A methionine on a helix of the bacterial chaperone NapD marks this site, with aspartates farther along the helix and a set of strands alongside. The binder is an antibody Fv.

Target: MSTGDEYHVASFVALVDHDEVSNVRSHIETLPGGEVHIQSETGKLVFTIEAPTHNHIAKQMDLLKDLQGMLSLAPVYHQYISE

Starting design: VH: EVKLQESGGGLVQPGGSLKLSCATSGFTFSDYIMYWVRQTPEKRLEWVAYIGLDGSDTYYPDTVKGRFTISRDNAKNTLYLQMSRLKSEDTAMYYCARLGDDGILDYWGQGTTVTVSS VL: DIVLTQSPSSLSASLGDTITITCHASQNVNNALSWYQQKPGNIPKLLIYKASTLHTGVPSRFSGSGSGTGFTLTISSLQPEDIATYYCQQLGFVATTFGGGTKLEIK

In silico complex, binder last:
């Protein structure tokens, strides 16, 4: 890997309207670097996004905040990962 | 050469309002997340606002939430901070800062002073 | 809120000395820890990010180490221009906090 291959990982907690959880989960899992780790019966999702830069993740966060059924979205930590 | 220059500070009474500006040049402004960071008279550094690339995504610490509004005009390469219901504890030097691709505040402006005093 | 506690709050040292400054985070911040230098009358300047990566143009006598909750800034071969206050900073994804600062004087 090149010297510019460091990655960022951010984790998020989302609360999603019960009727929209499957749609929101599917959307997150189709994002480049998106992965859902926990889904509760009440519509809580815990997921991560990894990307080459902070800005890539921030763009995805902006889009997710506007999804139908997204009640709240909170970033909870950030980590740098090197190859 | 990356340049950031704040303006709009001054003396204001408690409960008053000010709007700060940050003029930028030397980089593609719309590609960068921006912060407002303040330094208190006790030399403590505190973030006060975050704004995403197109201006639609904003965040604030609880200390200023509901009182401060960050905005940007990407066509004019300018960042703003609207401050309302100012308190004495808001007295500080206010900096605009650019968040680099590595998740760091790599460039800061020279700052503009806000003094909230009766 | 993540609290960063710097130690010492002030430090006096001689030219040529090697000094260390520590930063303790109240919870795990992984490697997302930066160090800034603020000379008297000036704005903060980034020295180190990602715990140990020197920012462009920073002399190699500056180094950083640590992860998780404990971090150290080391300055070797102190020079007169190193008179400054040093701050650690953590950046979550959005929220960020700074340490209280360490004022370095050269006697």
């Amino acid at each position: 890997m090149s010297t510019g291959d460091e990655y960022h990982v951010a984790s998020f907690v989302a609360l999603v309207d019960h009727d929209e959880v499957s749609n929101v989960r599917s959307h997150i899992e189709t994002l480049p670097g998106g992965e859902v780790h926990i889904q509760s019966e009440t519509g809580k999702l815990v997921f991560t996004i990894e990307a080459p830069t902070h800005n890539h993740i921030a763009k995805q966060m902006d889009l997710l905040k506007d999804l139908q059924g997204m009640l709240s979205l909170a970033p909870v930590y950030h980590q740098y990962i090197s190859e | 050469e990356v340049k950031l220059q704040e303006s709009g500070g001054g003396l204001v009474q408690p409960g008053g309002s000010l709007k700060l500006s940050c003029a930028t040049s030397g980089f593609t402004f719309s590609d960068y997340i921006m912060y407002w960071v303040r330094q208190t008279p006790e030399k403590r550094l505190e973030w006060v606002a975050y704004i995403g690339l197109d201006g639609s995504d904003t965040y604030y610490p609880d200390t200023v939430k509901g009182r401060f509004t960050i905005s940007r005009d990407n066509a004019k390469n300018t960042l703003y901070l609207q401050m309302s219901r100012l308190k004495s504890e808001d007295t500080a030097m206010y900096y605009c800062a650019r968040l680099g691709d590595d998740g760091i505040l790599d460039y800061w402006g020279q700052g503009t002073t806000v003094t909230v005093s009766s | 809120d993540i609290v960063l506690t710097q130690s010492p709050s002030s430090l006096s040292a001689s030219l040529g000395d090697t000094i260390t400054i520590t930063c303790h985070a109240s919870q795990n911040v992984n490697n997302a820890l930066s160090w800034y230098q603020q000379k008297p009358g000036n704005i903060p300047k980034l020295l180190i990010y990602k715990a140990s990566t020197l920012h462009t143009g920073v002399p190699s006598r500056f180094s950083g180490s640590g992860s998780g909750t404990g971090f150290t800034l080391t300055i070797s071969s102190l020079q007169p221009e190193d008179i400054a206050t040093y701050y650690c900073q953590q950046l979550g994804f959005v929220a960020t906090t700074f340490g209280g600062g360490t004022k370095l004087e050269i006697k």

Residues are numbered sequentially along each chain. Binder residues are labelled heavy-chain or light-chain, and all others belong to NapD. Every structure and binding effect here is computed, and none has been tested by experiment. The starting design, which has no reliable modeled position on NapD, serves as the current lead.

What do heavy-chain D57→S and light-chain F93→M do together?

Result: The pair is expected to help, and the mutant becomes the current lead. A defined complex appears, with heavy-chain S57 hydrogen-bonding to D62. Light-chain M93 nestles among A10, F12, H54, I57, A58 and P75. Serine probably suits an acidic neighbor better than aspartate does, and flexible methionine can mold to a largely nonpolar pocket, but their contributions cannot be separated.

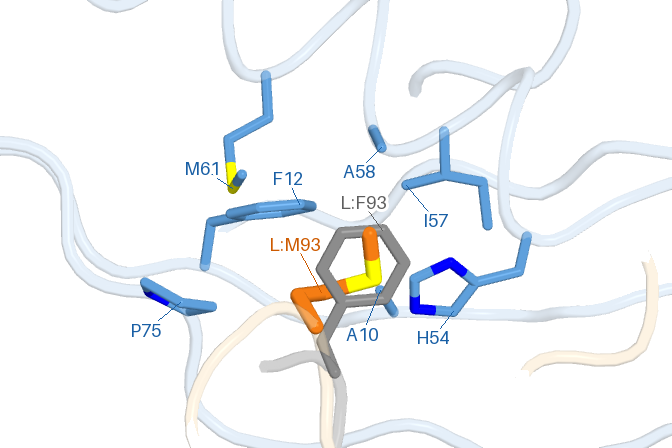
Light-chain F93→M beside A10, F12, H54, I57 and P75, with the old side chain gray, the new one orange and target residues blue. These views use one predicted model apiece and draw its polar contacts as dashes; the text follows the consensus of the predictions, so the two can differ.

How does heavy-chain I33→V fare alongside light-chain V94→T?

Result: This is a predicted gain, and both mutations carry forward. Heavy-chain I33 only grazed H54, N55 and A58, whereas V33 makes a backbone hydrogen bond to N55. Light-chain T94 keeps the valine's contact with M61 and adds P75. Heavy-chain L53 also engages K59 and D62, suggesting a closer overall fit to which either mutation might contribute.

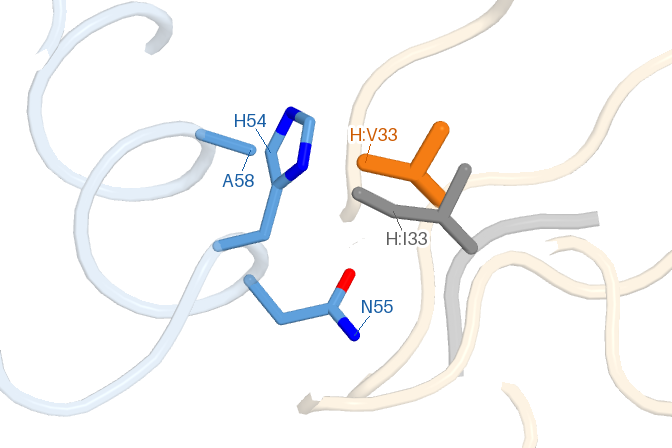
Heavy-chain I33→V near H54, N55 and A58.

What happens with light-chain N30→D?

Result: The mutation is predicted to be neutral, so the current lead stays. This CDR-L1 asparagine rests against Q79, while aspartate hardly reaches it, and contacts with H78 and Y80 drop out elsewhere. These interactions seem to count for little on their own.

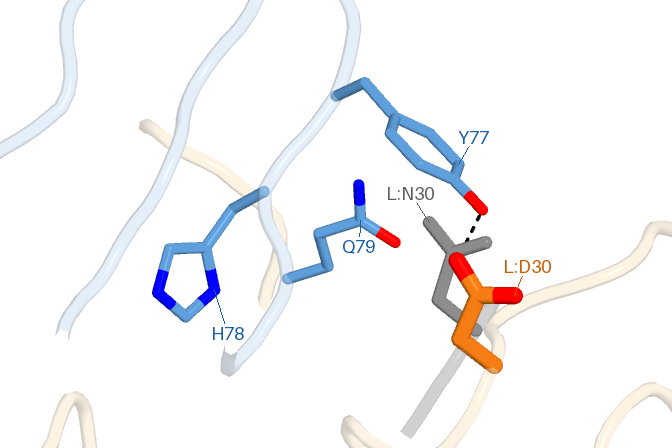
Light-chain N30→D near Y77, H78 and Q79.

Does light-chain L91→A change the picture?

Result: Little change in affinity is expected, and the mutation is not kept. Both residues hydrogen-bond to H78 through the backbone, which may explain why the leucine side chain is dispensable, even though some packing against M61 is lost elsewhere.

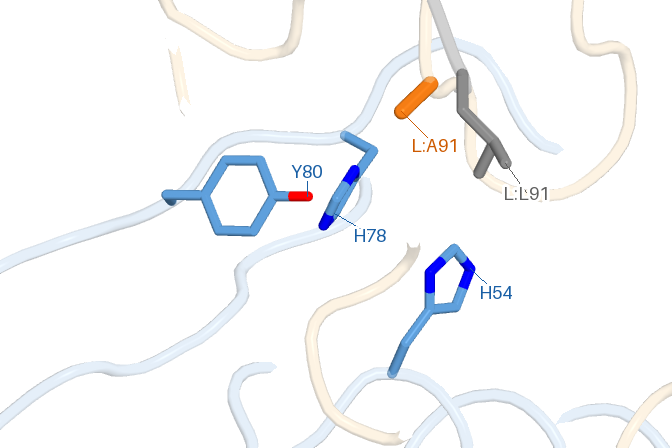
Light-chain L91→A near H54, H78 and Y80.

What comes of pairing heavy-chain D31→S with light-chain M93→N?

Result: The pair is a large predicted loss and is dropped. The mutant no longer settles into a reliable position. Heavy-chain D31 only brushed N55, while light-chain M93 filled the pocket between helix and strands. A short, polar asparagine there is the likelier cause, although neither mutation is tried alone.

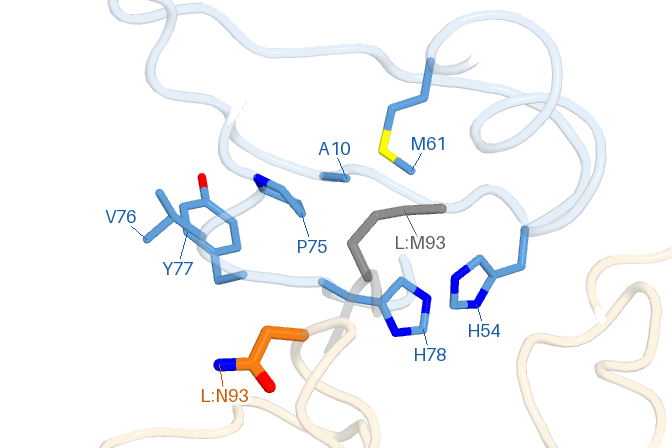
Light-chain M93→N, overlaid on the current lead's pose, near A10, H54, M61, P75 and H78.

What is the effect of heavy-chain D54→S?

Result: It is expected to enhance affinity, giving a new current lead. The CDR-H2 aspartate lay close to the negative charges of D62 and D66. Serine keeps the backbone hydrogen bond to D62 and adds one from its hydroxyl, while heavy-chain S56 now hydrogen-bonds to D66. Relief of repulsion probably lets the loop settle against the helix.

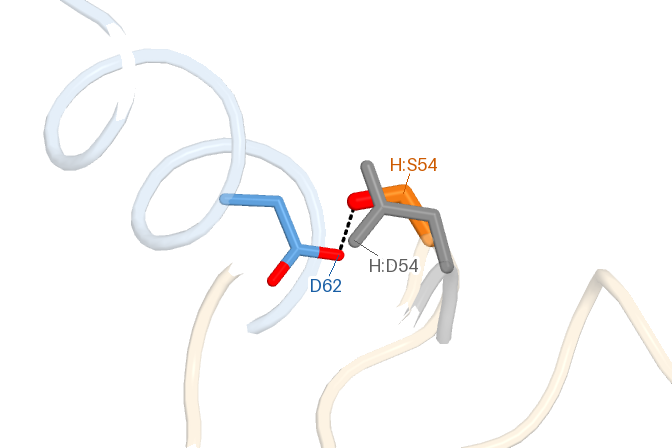
Heavy-chain D54→S beside D62.

How does the neighboring heavy-chain S56→K perform?

Result: The mutation is expected to hurt and is set aside. Serine lies against D62 and hydrogen-bonds to D66. Lysine forms a salt bridge with D66 but gives up the D62 contact. An exposed salt bridge may not repay the cost of restraining a long side chain and losing the serine's close fit.

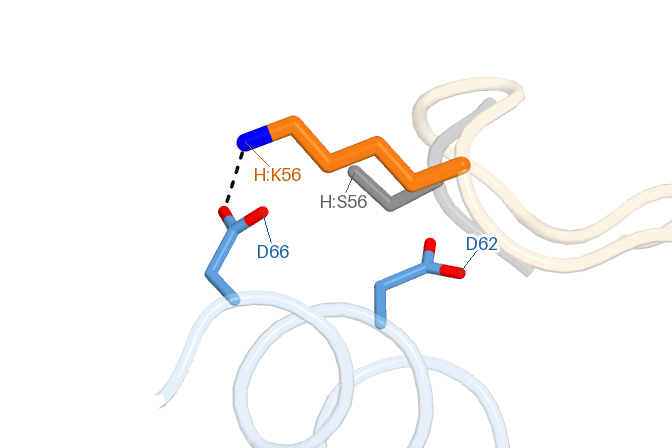
Heavy-chain S56→K beside D62 and D66.

What about heavy-chain S54→D combined with heavy-chain D101→N?

Result: A predicted loss leaves the current lead in place. Heavy-chain D54 brings negative charge back toward D62 and D66, and heavy-chain S56 loses hold of both. In CDR-H3, N101 preserves the aspartate's contacts with H8, T53, H54 and N55. Reversing the earlier serine mutation could explain the result, but the asparagine's own effect remains unknown.

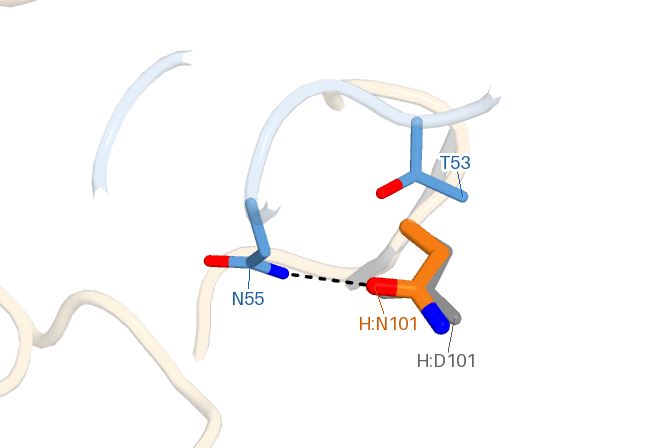
Heavy-chain D101→N near T53 and N55.

What does heavy-chain Y50→R do?

Result: It is predicted to be strongly deleterious and is not retained. Tyrosine only skims A58 and M61, and arginine makes similarly faint contact with H54 and A58, so direct contacts explain little. However, heavy-chain Y59 loses its grip on L73 and P75, suggesting that the tyrosine supports the surrounding binding surface.

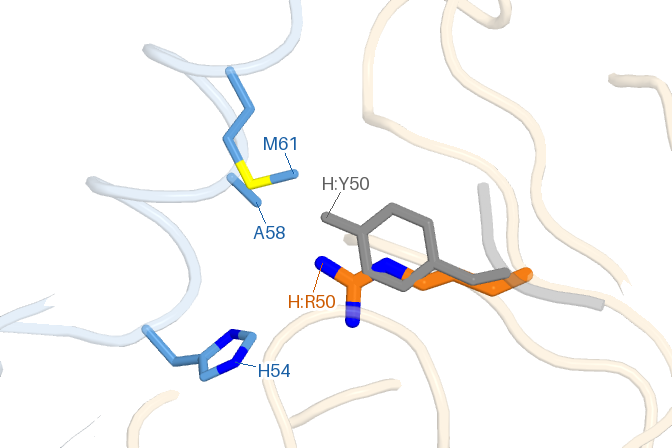
Heavy-chain Y50→R near H54, A58 and M61.

How do heavy-chain G55→T and heavy-chain D101→L fare together?

Result: They are expected to reduce affinity sharply, and neither is kept. The model finds no dependable arrangement for the complex. Heavy-chain G55 scarcely met D62, but glycine may permit a turn that threonine strains. Leucine cannot reproduce the side-chain hydrogen bond from heavy-chain D101 to N55. Either change, or both, could be responsible.

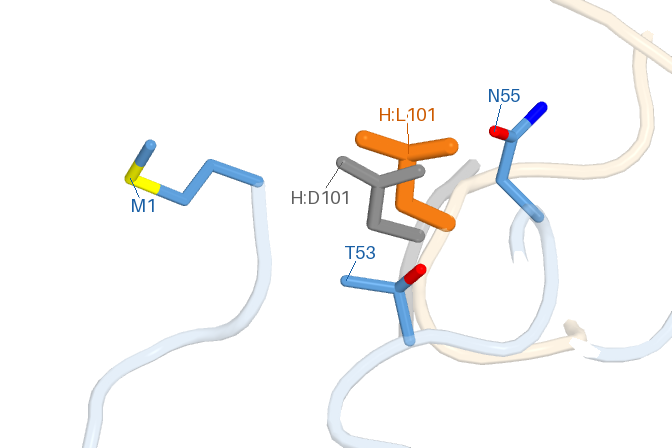
Heavy-chain D101→L near M1, T53 and N55.

What follows from light-chain M93→Y?

Result: A large loss is predicted, so methionine stays. Tyrosine touches most of the same pocket residues and hydrogen-bonds to the A58 backbone, but the methionine's backbone hydrogen bond to H54 disappears. The rigid ring probably fits less well, showing how similar contacts can conceal a poorer match in shape.

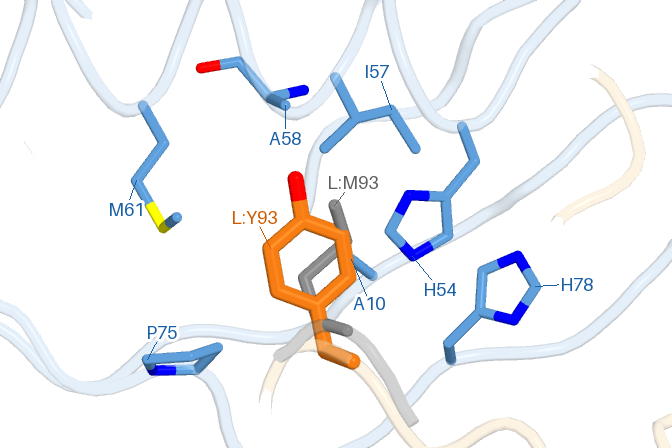
Light-chain M93→Y among A10, H54, I57, A58, M61, P75 and H78.

What happens when heavy-chain Y59→L accompanies light-chain L91→F?

Result: The combination is expected to hurt badly and is discarded. Heavy-chain Y59 lay against M61 and P75 and hydrogen-bonded to the L73 backbone, whereas leucine makes no lasting contact. Light-chain F91 presses on H54, which the leucine only grazed, and CDR-H2 loses contacts with D62 and D66. Both the missing tyrosine and the added bulk are plausible causes.

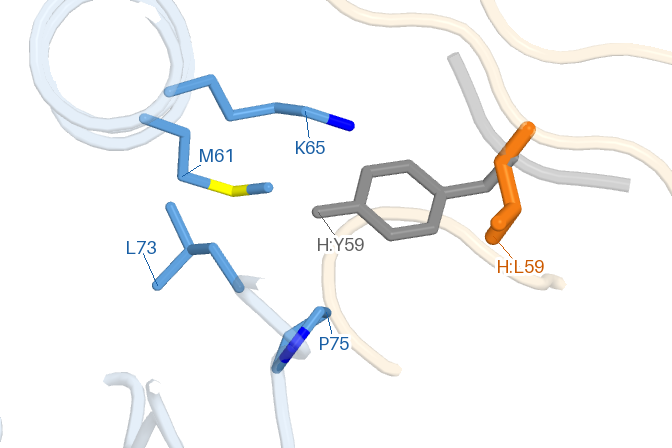
Heavy-chain Y59→L near M61, K65, L73 and P75.

How does heavy-chain D102→H affect the complex?

Result: The mutation is predicted to be beneficial, and the mutant becomes the current lead. This CDR-H3 aspartate sat near the like-charged E6. Histidine keeps the backbone hydrogen bond to Y80, rests against E6, and adds hydrogen bonds to E6 and S82. Trading repulsion for polar contacts probably explains the gain, although heavy-chain D101 now lies near E6.

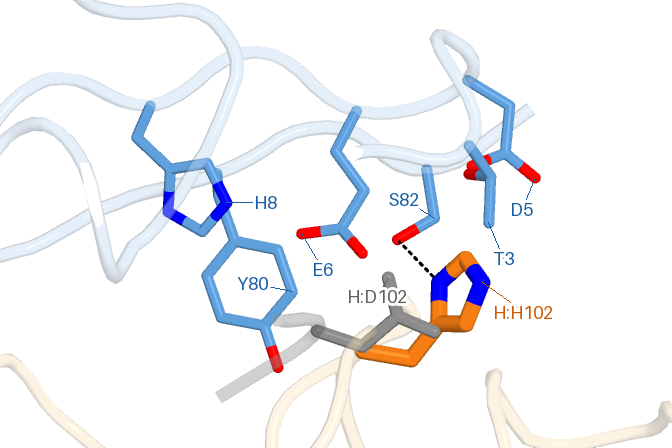
Heavy-chain D102→H near E6, Y80 and S82.

What does heavy-chain S56→K do in this background?

Result: Here it is a large predicted loss, and serine stays. Lysine again forms a salt bridge with D66 at the expense of contact with D62, and heavy-chain S57 loses its hydrogen bond to the D62 backbone. In both backgrounds, a compact fit seems to matter more than opposite charge.

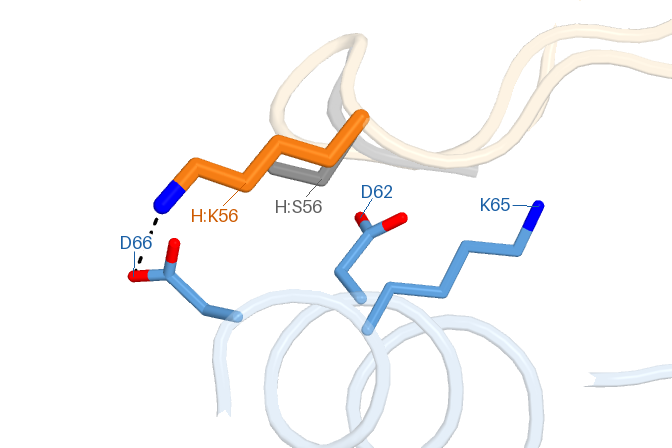
Heavy-chain S56→K near D62, K65 and D66.

What is the outcome of heavy-chain L99→V with light-chain G92→N?

Result: The pair is predicted to be neutral and is not adopted. Heavy-chain V99 keeps the contact with H54 and adds a backbone hydrogen bond to N55. Light-chain N92 replaces glycine's backbone bond to H78 with side-chain bonds to the V76 and H78 backbones, and touches Y77. Heavy-chain S57 meanwhile loses bonds to the M61 and D62 backbones, so gains and losses may cancel.

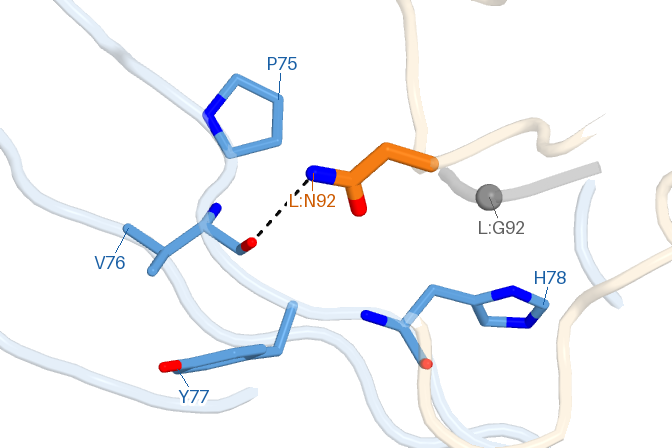
Light-chain G92→N near P75, V76, Y77 and H78.

The best design overall carries heavy-chain I33→V, D54→S, D57→S and D102→H, with light-chain F93→M and V94→T. It has a confidently modeled interface and is predicted to bind far better than the starting design.

Final design: VH: EVKLQESGGGLVQPGGSLKLSCATSGFTFSDYVMYWVRQTPEKRLEWVAYIGLSGSSTYYPDTVKGRFTISRDNAKNTLYLQMSRLKSEDTAMYYCARLGDHGILDYWGQGTTVTVSS VL: DIVLTQSPSSLSASLGDTITITCHASQNVNNALSWYQQKPGNIPKLLIYKASTLHTGVPSRFSGSGSGTGFTLTISSLQPEDIATYYCQQLGMTATTFGGGTKLEIK

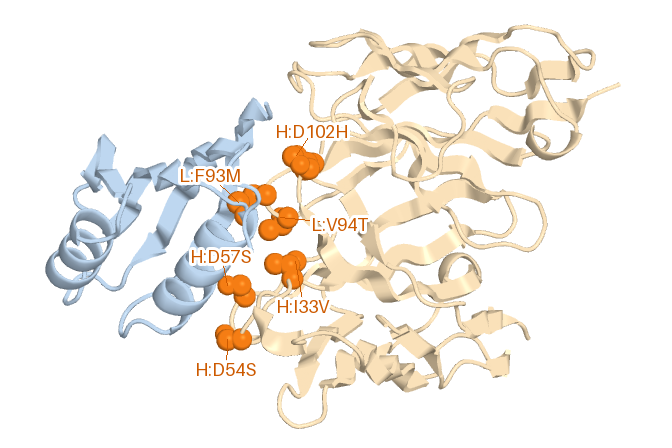
The final complex, with NapD pale blue, the binder pale orange and side chains that differ from the start as orange spheres.

The predictions favor a flexible, nonpolar side chain in the pocket lined by A10, F12, H54, I57, M61, P75 and H78, supplied here by methionine at light-chain 93. Against D62 and D66, they favor small, uncharged hydrogen-bonding residues, namely serines at heavy-chain 54, 56 and 57. Near E6, Y80 and S82, they prefer histidine at heavy-chain 102. Tyrosine at heavy-chain 59, spanning M61, L73 and P75, also appears worth keeping, as does the apparently supporting tyrosine at heavy-chain 50.

The models argue against aspartate at heavy-chain 54 or 102, lysine at heavy-chain 56, arginine at heavy-chain 50 and tyrosine at light-chain 93. With less certainty, because the mutations come in pairs, they also discourage asparagine at light-chain 93, a larger residue at light-chain 91, and changing heavy-chain G55 and D101 together.